A nanobody against a putative Klebsiella pilin chaperone

The starting design is a nanobody (VHH) of 118 residues that sits mainly against the strands of its target, a putative pilin chaperone from Klebsiella.

Starting design: EVQLQESGGGLVQAGGSLRLSCAASGSTFIGIPMGWYRQAPGKQREVVAVILPNGVSGYVDSVKGRFTISRDNAKNTVYLQMNSLKPEDTAVYYCNVLQPPYDSSDEWGKGTLVTVSS

Target, possibly one domain of the protein: MAAEKIAAEKALSWALAPTGNGLRVSNASARYITIDSITLNGQKHAAGMVAPFSSLEIAPKGVALRTLPAKFSFTTINDYGAVVNHNYPQ

This is the structural model for those sequences.
Amino acid sequence: MAAEKIAAEKALSWALAPTGNGLRVSNASARYITIDSITLNGQKHAAGMVAPFSSLEIAPKGVALRTLPAKFSFTTINDYGAVVNHNYPQ
Amino acid sequence: EVQLQESGGGLVQAGGSLRLSCAASGSTFIGIPMGWYRQAPGKQREVVAVILPNGVSGYVDSVKGRFTISRDNAKNTVYLQMNSLKPEDTAVYYCNVLQPPYDSSDEWGKGTLVTVSS
């Protein structure tokens, strides 16, 4: 089989964090996915590196989330160090 | 509150197959990424396979091509088909929502023991 060259947005799944204080992003790929930022209502928030087959909780400052936002954008850093823009939902 | 019950483990000879089941109650797993994990004696629990709500799945290299994760949303159940089993696959197997590494904040089931003999 070809290696898992799944585009970052296809390998990621977003949900409300169980704590209610942010988002949880899950990575179904065998690769680290670095999320540079997430943009909610025009405001950028720092995110982080999501380990293979794992999740990461992102707690955006100044944003109270009661439900998963219907739309937002996020950026990843590819293997060449370039920032790549993505939209949720995919 | 989600309650998880793993089943389907047992003793099997190397080269054999087992199918594990993870039934959830209390609420639905639809829309939630799920994973199978295993813990061998004296080792840390490790991810084996994951499945996203849309059916996209991923596997660690050691099981790729031998194990298949699937989900049946109508039954609120996740499965792990394990083929070509090796003694190295011996472990207690657990299912859960997809976890951050080394995070103990979520509840775990009792697991199901898989023993693969040579």

All structures and binding effects here are model predictions, and experiments might show something different. Numbering runs sequentially along each chain and follows no antibody scheme.

The binder gathers around the ring of target F53, using V47 and V60 from the framework, V50 from CDR2 and L98 from CDR3. V50 also meets target A28, while binder L52 lies across A11, S13 and A28. In CDR1, P33 rests on target S26. The backbone of L98 hydrogen-bonds to target R24 and S55, binder Q99 pairs its backbone with that of S55, and binder P101 leans on target S54. Each mutant edits the running best binder, which at first is this design.

The mutant L52->F + G58->I gives a predicted loss. Before these CDR2 edits, L52 covers target A11, S13 and A28, and G58 just brushes A28 and F53. Afterwards the binder cannot be placed reliably. Both edits add bulk near A28, so crowding is plausible, but either could be responsible.

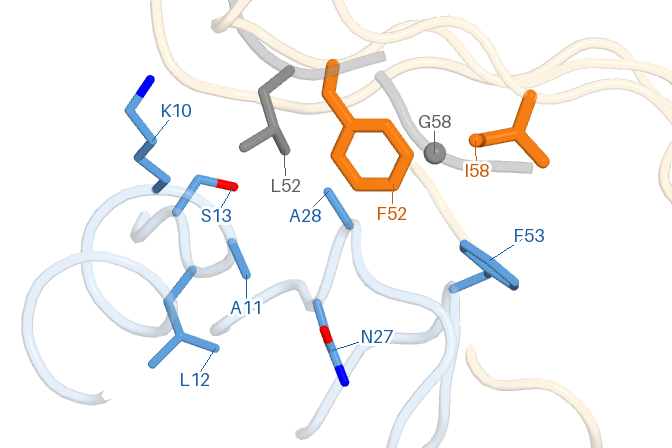
L52->F + G58->I near target A11, S13, A28 and F53, with old side chains in gray, new ones in orange and target residues in blue. These views use one predicted model apiece and draw its polar contacts as dashes; only those that persist from model to model count as bonds in the text.

With L98->S + P101->G, both in CDR3, the modelled interface deteriorates. L98 lies against target S26, F53 and S54, and P101 against S54, whereas the mutant has no dependable pose. Serine gives up most of leucine's nonpolar surface and glycine loosens the loop, two possible costs that this pairing cannot separate.

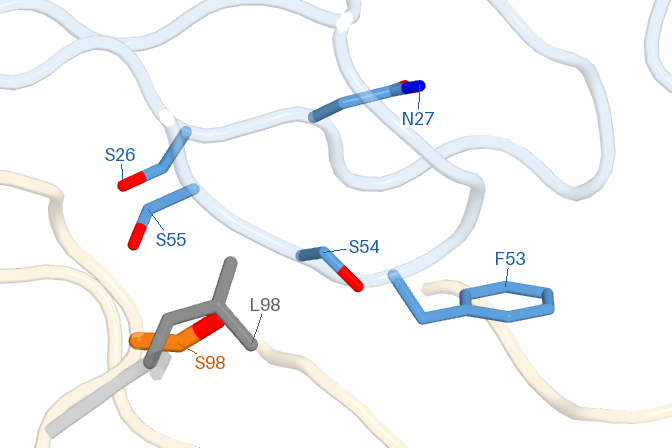
L98->S laid onto the earlier design's pose, beside target S26, F53, S54 and S55.

P33->F on its own brings a predicted loss. The compact proline sits against target S26, and with phenylalanine there the model finds no convincing arrangement of the complex. A reasonable inference is that the space between CDR1 and this strand is too tight for an aromatic ring.

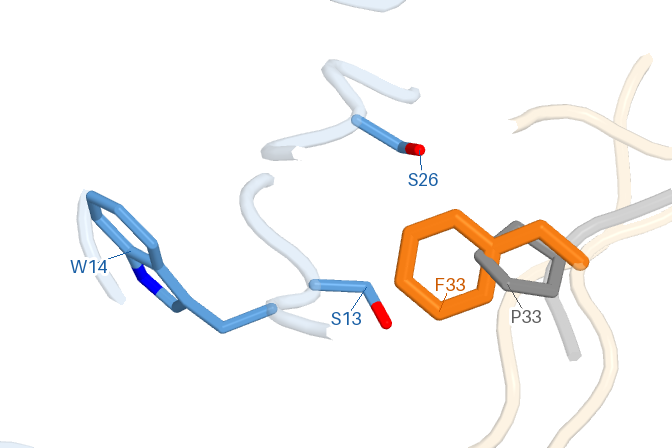
P33->F superimposed on the earlier design's pose, with target S13, W14 and S26.

The single edit L52->H makes the modelled interface deteriorate. Leucine offers a nonpolar surface to target A11, S13 and A28, while the histidine mutant's position is too uncertain to read contacts from. A flat, polar ring may match this alanine-rich patch less well.

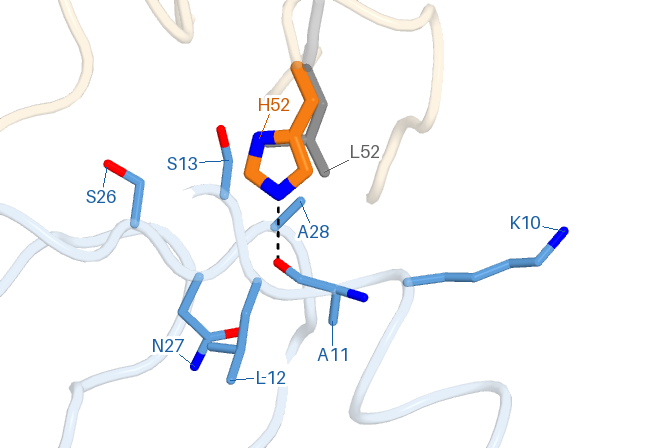
L52->H among target A11, L12, S13, S26 and A28.

I32->Y + P100->G produces a large predicted gain and becomes the running best. The edited residues' own contacts explain little: position 32 in CDR1 has no consistent partner before or after, and position 100 in CDR3 only skims the target.

The visible changes lie elsewhere in CDR3. The Q99 backbone gains a hydrogen bond to target S54, and binder D103 forms a salt bridge with target R24, although it also nears the like charge of E57. Packing of L98 on S26 and of P101 on S54 is lost. Glycine may free the loop to settle differently, but neither edit can be credited alone.

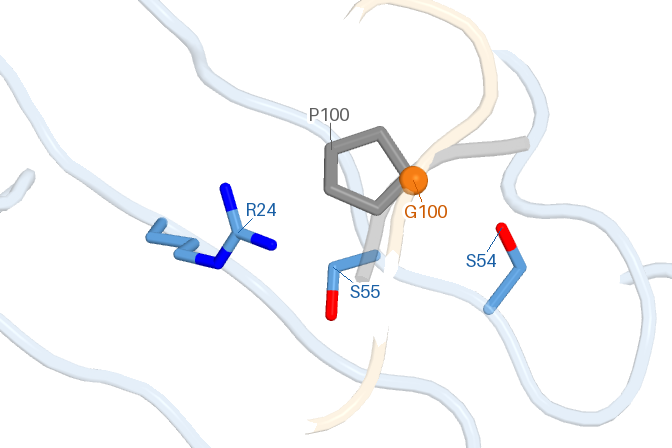
P100->G next to target R24, S54 and S55.

With S57->A + Y102->G the modelled interface improves, and both edits are carried forward. Position 57 in CDR2 gives up a faint touch on target A28, and position 102 in CDR3 has no stable contact in either form. Binder V56 now packs against target K10. The benefit may be indirect, through loop shape, since the edited side chains gain no partners.

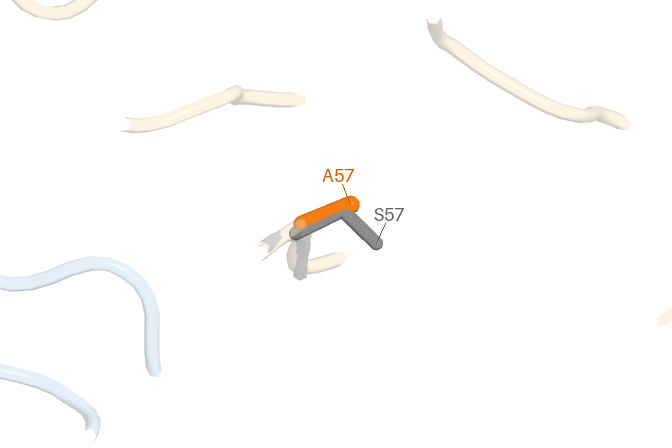
S57->A, with no target residue near enough to be drawn.

Q99->V results in a predicted loss and is not kept. Valine retains the backbone hydrogen bond to target S54 but loses the backbone pairing with S55. A side chain that branches close to the main chain can alter its geometry, which may be how this edit disturbs a bond made entirely by backbone atoms.

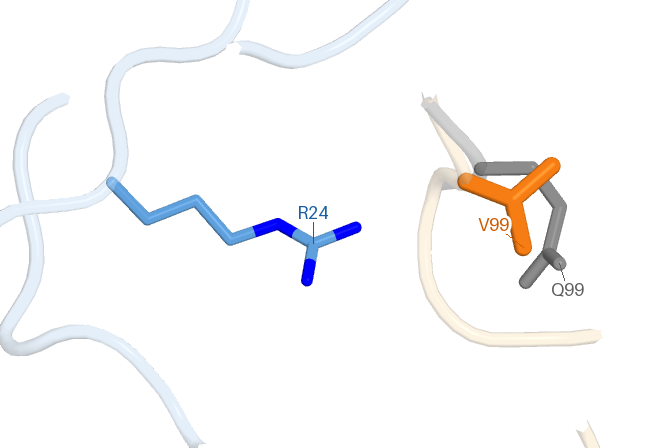
Q99->V alongside target R24.

For P53->A + Y59->F, the predicted loss is large. Binder P53 grazes target S13 and alanine no longer does, while position 59 stays at the fringe of target F53. The packing of binder V56 on target K10 also disappears. These small changes hardly account for the result. Proline's rigidity or tyrosine's hydroxyl may help hold CDR2 in shape.

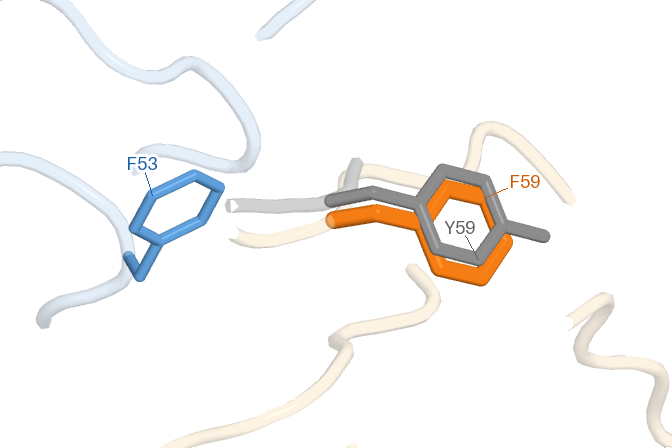
Y59->F close to target F53.

Under Y32->V + G58->E the modelled interface deteriorates sharply. In the running best, Y32 has come to rest on target P18, and G58 lies at the edge of target A28 and F53. The mutant cannot be docked with confidence. Valine may fall short of P18, or glutamate may bring unwelcome size and charge to a nonpolar patch.

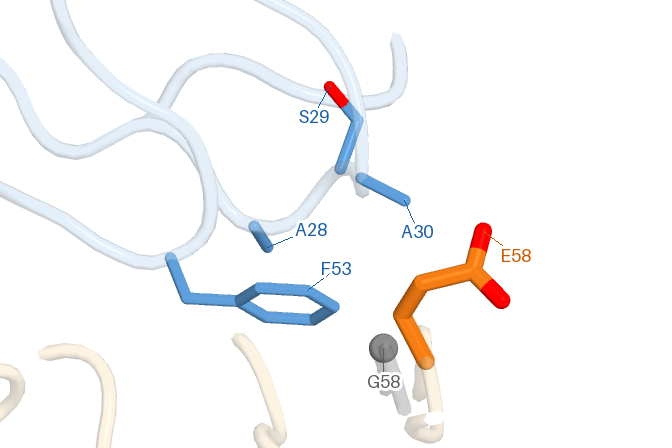
G58->E with target A28, S29, A30 and F53.

Y32->L + L52->H leads to a large predicted loss. Leucine at 32 fails to keep tyrosine's contact with target P18. H52 looks well engaged, retaining target S13 and A28, adding L12 and S26, and hydrogen-bonding to the backbone of A11. Added contacts evidently do not guarantee a better design. Since histidine alone is also unfavorable in the starting design, the loss cannot be assigned solely to position 32.

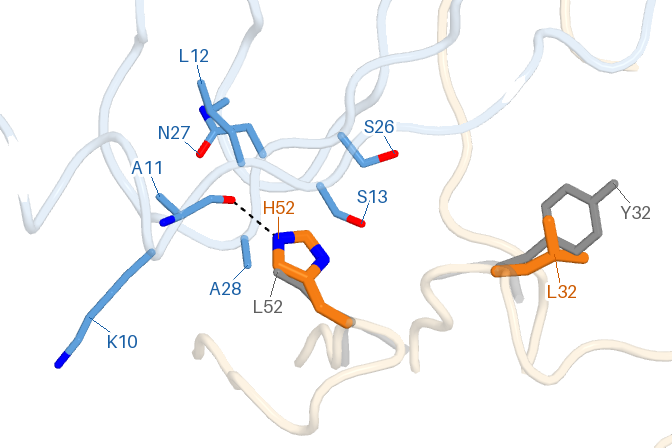
Y32->L + L52->H, with target A11, L12, S13, S26 and A28.

L98->A causes the modelled interface to deteriorate severely. In the running best, leucine presses on target F53 and S54 while its backbone bonds to R24 and S55. Alanine could in principle make the same backbone bonds, yet no reliable pose remains. This single edit suggests that the leucine side chain anchors CDR3 where those bonds can form.

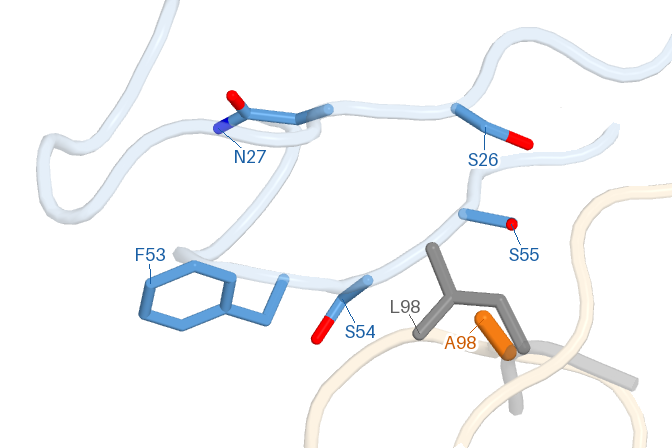
L98->A facing target S26, F53, S54 and S55.

P33->A yields a predicted gain and joins the running best. Where proline packs against target S26, alanine only brushes S13 and S26. Meanwhile binder Y32 gains packing on target R24 and binder P53 on target S13, though V56 eases off K10. A smaller, less constrained residue may let its neighbors seat more closely, which would also fit the poor showing of phenylalanine here.

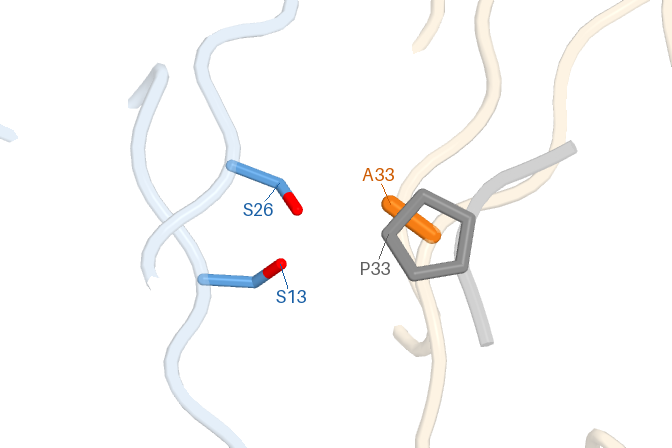
P33->A opposite target S13 and S26.

G58->I + L98->F comes out as a large predicted loss. G58 and L98 both border target F53, the first lightly and the second closely, and the mutant has no trustworthy placement. Enlarging both may overfill the space around that ring. G58->I appears in an earlier losing pair too, so the effect of phenylalanine at 98 alone remains unknown.

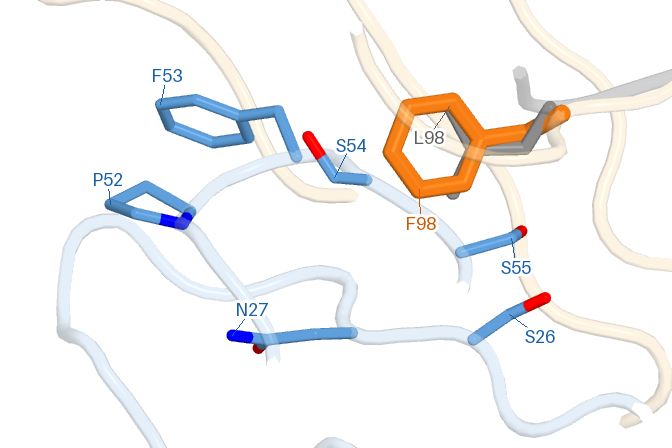
L98->F overlaid on the earlier design's pose, near target P52, F53, S54 and S55.

With Y32->S + G58->R, the modelled interface deteriorates greatly. Y32 in the running best now lies against target A15, P18 and R24 and hydrogen-bonds to the backbone of L16, while G58 still skirts target A28 and F53. The mutant's pose is unresolved. Serine is probably too short to replace tyrosine, and arginine may be hard to accommodate at 58, but their shares are unclear.

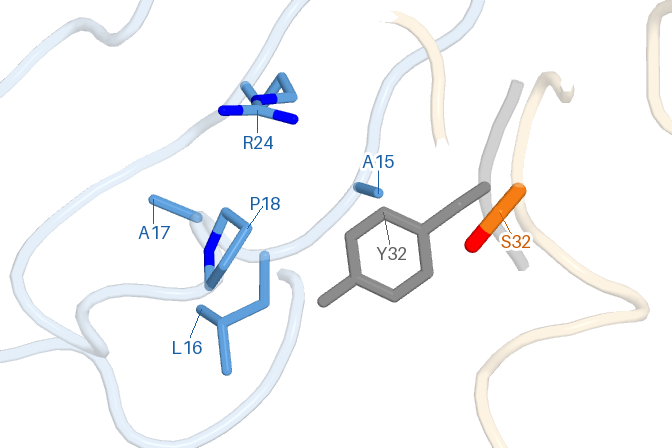
Y32->S beside target A15, L16, P18 and R24.

L52->E + Y59->F incurs a large predicted loss. L52 spans target A11, L12, S13 and A28, and Y59 lightly touches target F53. No credible complex emerges after the edits. Burying a carboxylate on that largely nonpolar surface would be costly, although Y59->F, present in another large loss, may contribute as well.

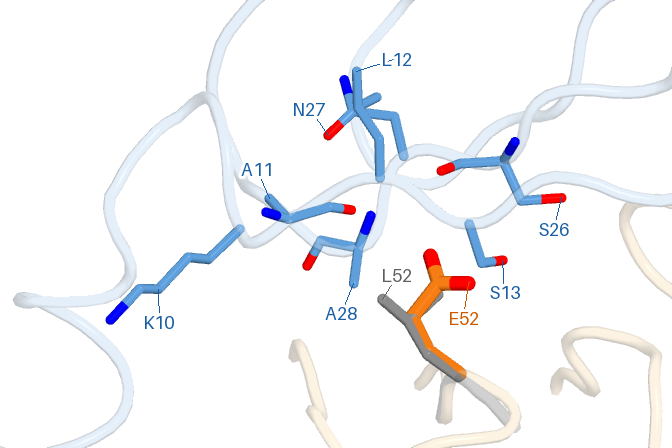
L52->E placed on the earlier design's pose, among target A11, L12, S13 and A28.

V56->I + P101->F leaves the modelled interface essentially unchanged, and the running best stays as it is. Isoleucine trades valine's marginal contacts with target K10 and A28 for packing on A3 and I6. Position 101 only grazes target S55 as either residue. These peripheral sites seem to tolerate extra bulk, at least together, without profiting from it.

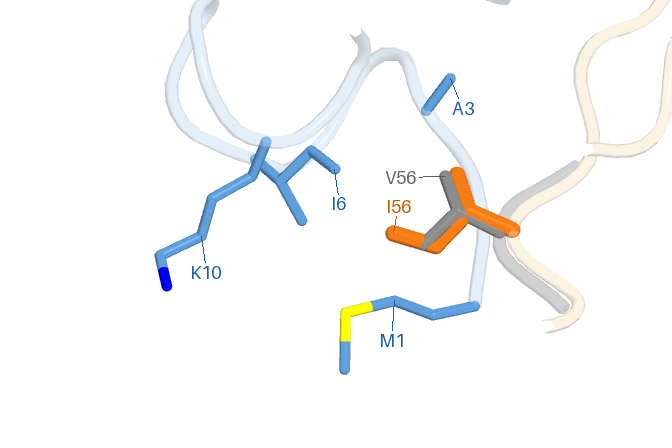
V56->I with target M1, A3, I6 and K10.

A33->T registers a predicted loss. Threonine turns alanine's light touch on target S26 into packing and a hydrogen bond, and the backbones of binder Q99 and G100 gain bonds to target S55. However, Y32 loses its packing on target R24 and P53 its packing on S13, the same contacts that arrive with alanine. Those may matter more than the new polar bonds, which must compete with water.

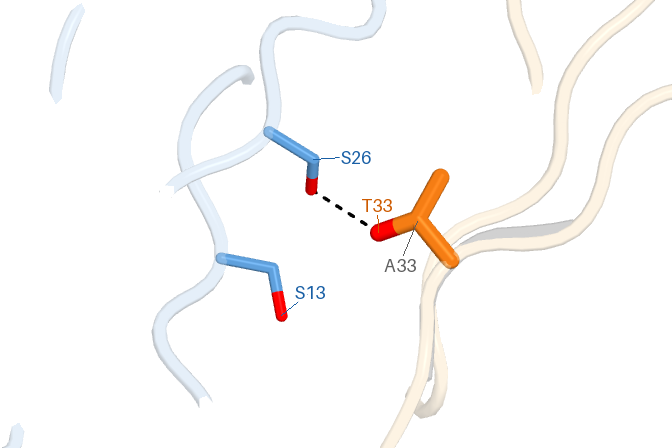
A33->T across from target S13 and S26.

After V50->Y + D103->Q the modelled interface deteriorates steeply. V50 fits against target A28 and F53, and D103 pairs with target R24 near E57, but the mutant's contacts cannot be determined reliably. Tyrosine may be too large for the valine's place, while glutamine would remove the salt bridge along with any repulsion from E57. Either could drive the result.

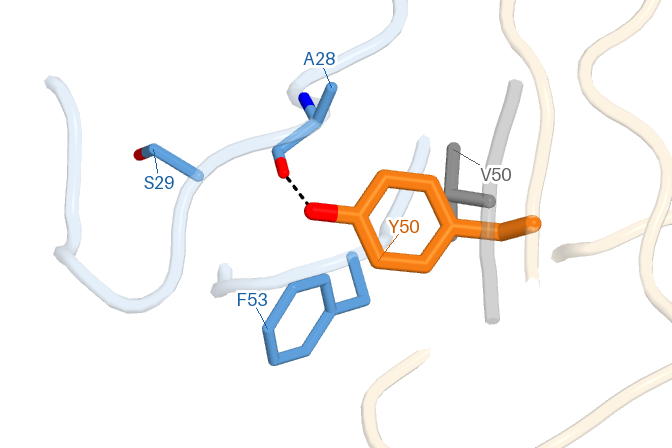
V50->Y next to target A28, S29 and F53.

The best design overall carries I32->Y + P33->A + S57->A + P100->G + Y102->G. It shows a large predicted gain over the start, and its interface is modelled with confidence.

Final design: EVQLQESGGGLVQAGGSLRLSCAASGSTFIGYAMGWYRQAPGKQREVVAVILPNGVAGYVDSVKGRFTISRDNAKNTVYLQMNSLKPEDTAVYYCNVLQGPGDSSDEWGKGTLVTVSS

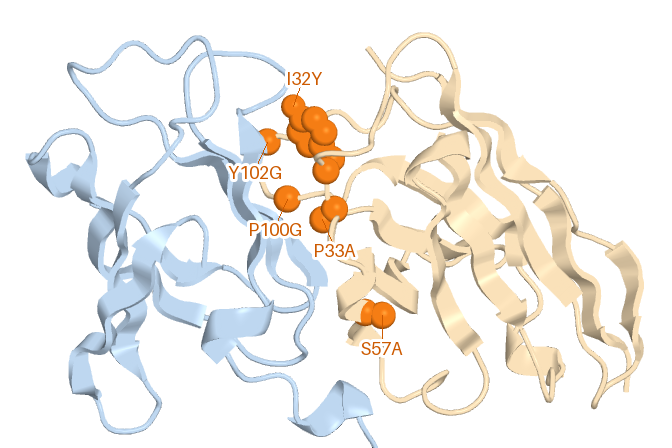
The whole final complex, with the target in pale blue, the binder in pale orange and side chains that differ from the start as orange spheres.

The predictions favor a binder that surrounds target F53 with moderately sized aliphatic side chains, supplied by V47, V50, V60 and L98, and covers target A11, L12, S13 and A28 with L52. Single edits support keeping both leucines. They also favor a CDR3 whose backbone bonds to target R24 and S55, with glutamine preferred to valine at 99, and an acidic D103 within reach of R24, though that salt bridge is never tested alone.

In CDR1, the preferred residue at 33 is a small alanine, which appears to let binder P53 reach target S13 and binder Y32 reach R24. That tyrosine also packs against target A15 and P18 and bonds to the L16 backbone. It belongs to a favorable pair of edits, as do A57, G100 and G102, so their individual worth is uncertain.

The modelled results argue against bulk at binder position 33, a polar or charged residue at 52 and a shortened side chain at 98. On the weaker evidence of paired edits, they also discourage replacing Y32, P53 or Y59, adding a large side chain at G58, and putting an aromatic ring at 50 or 98.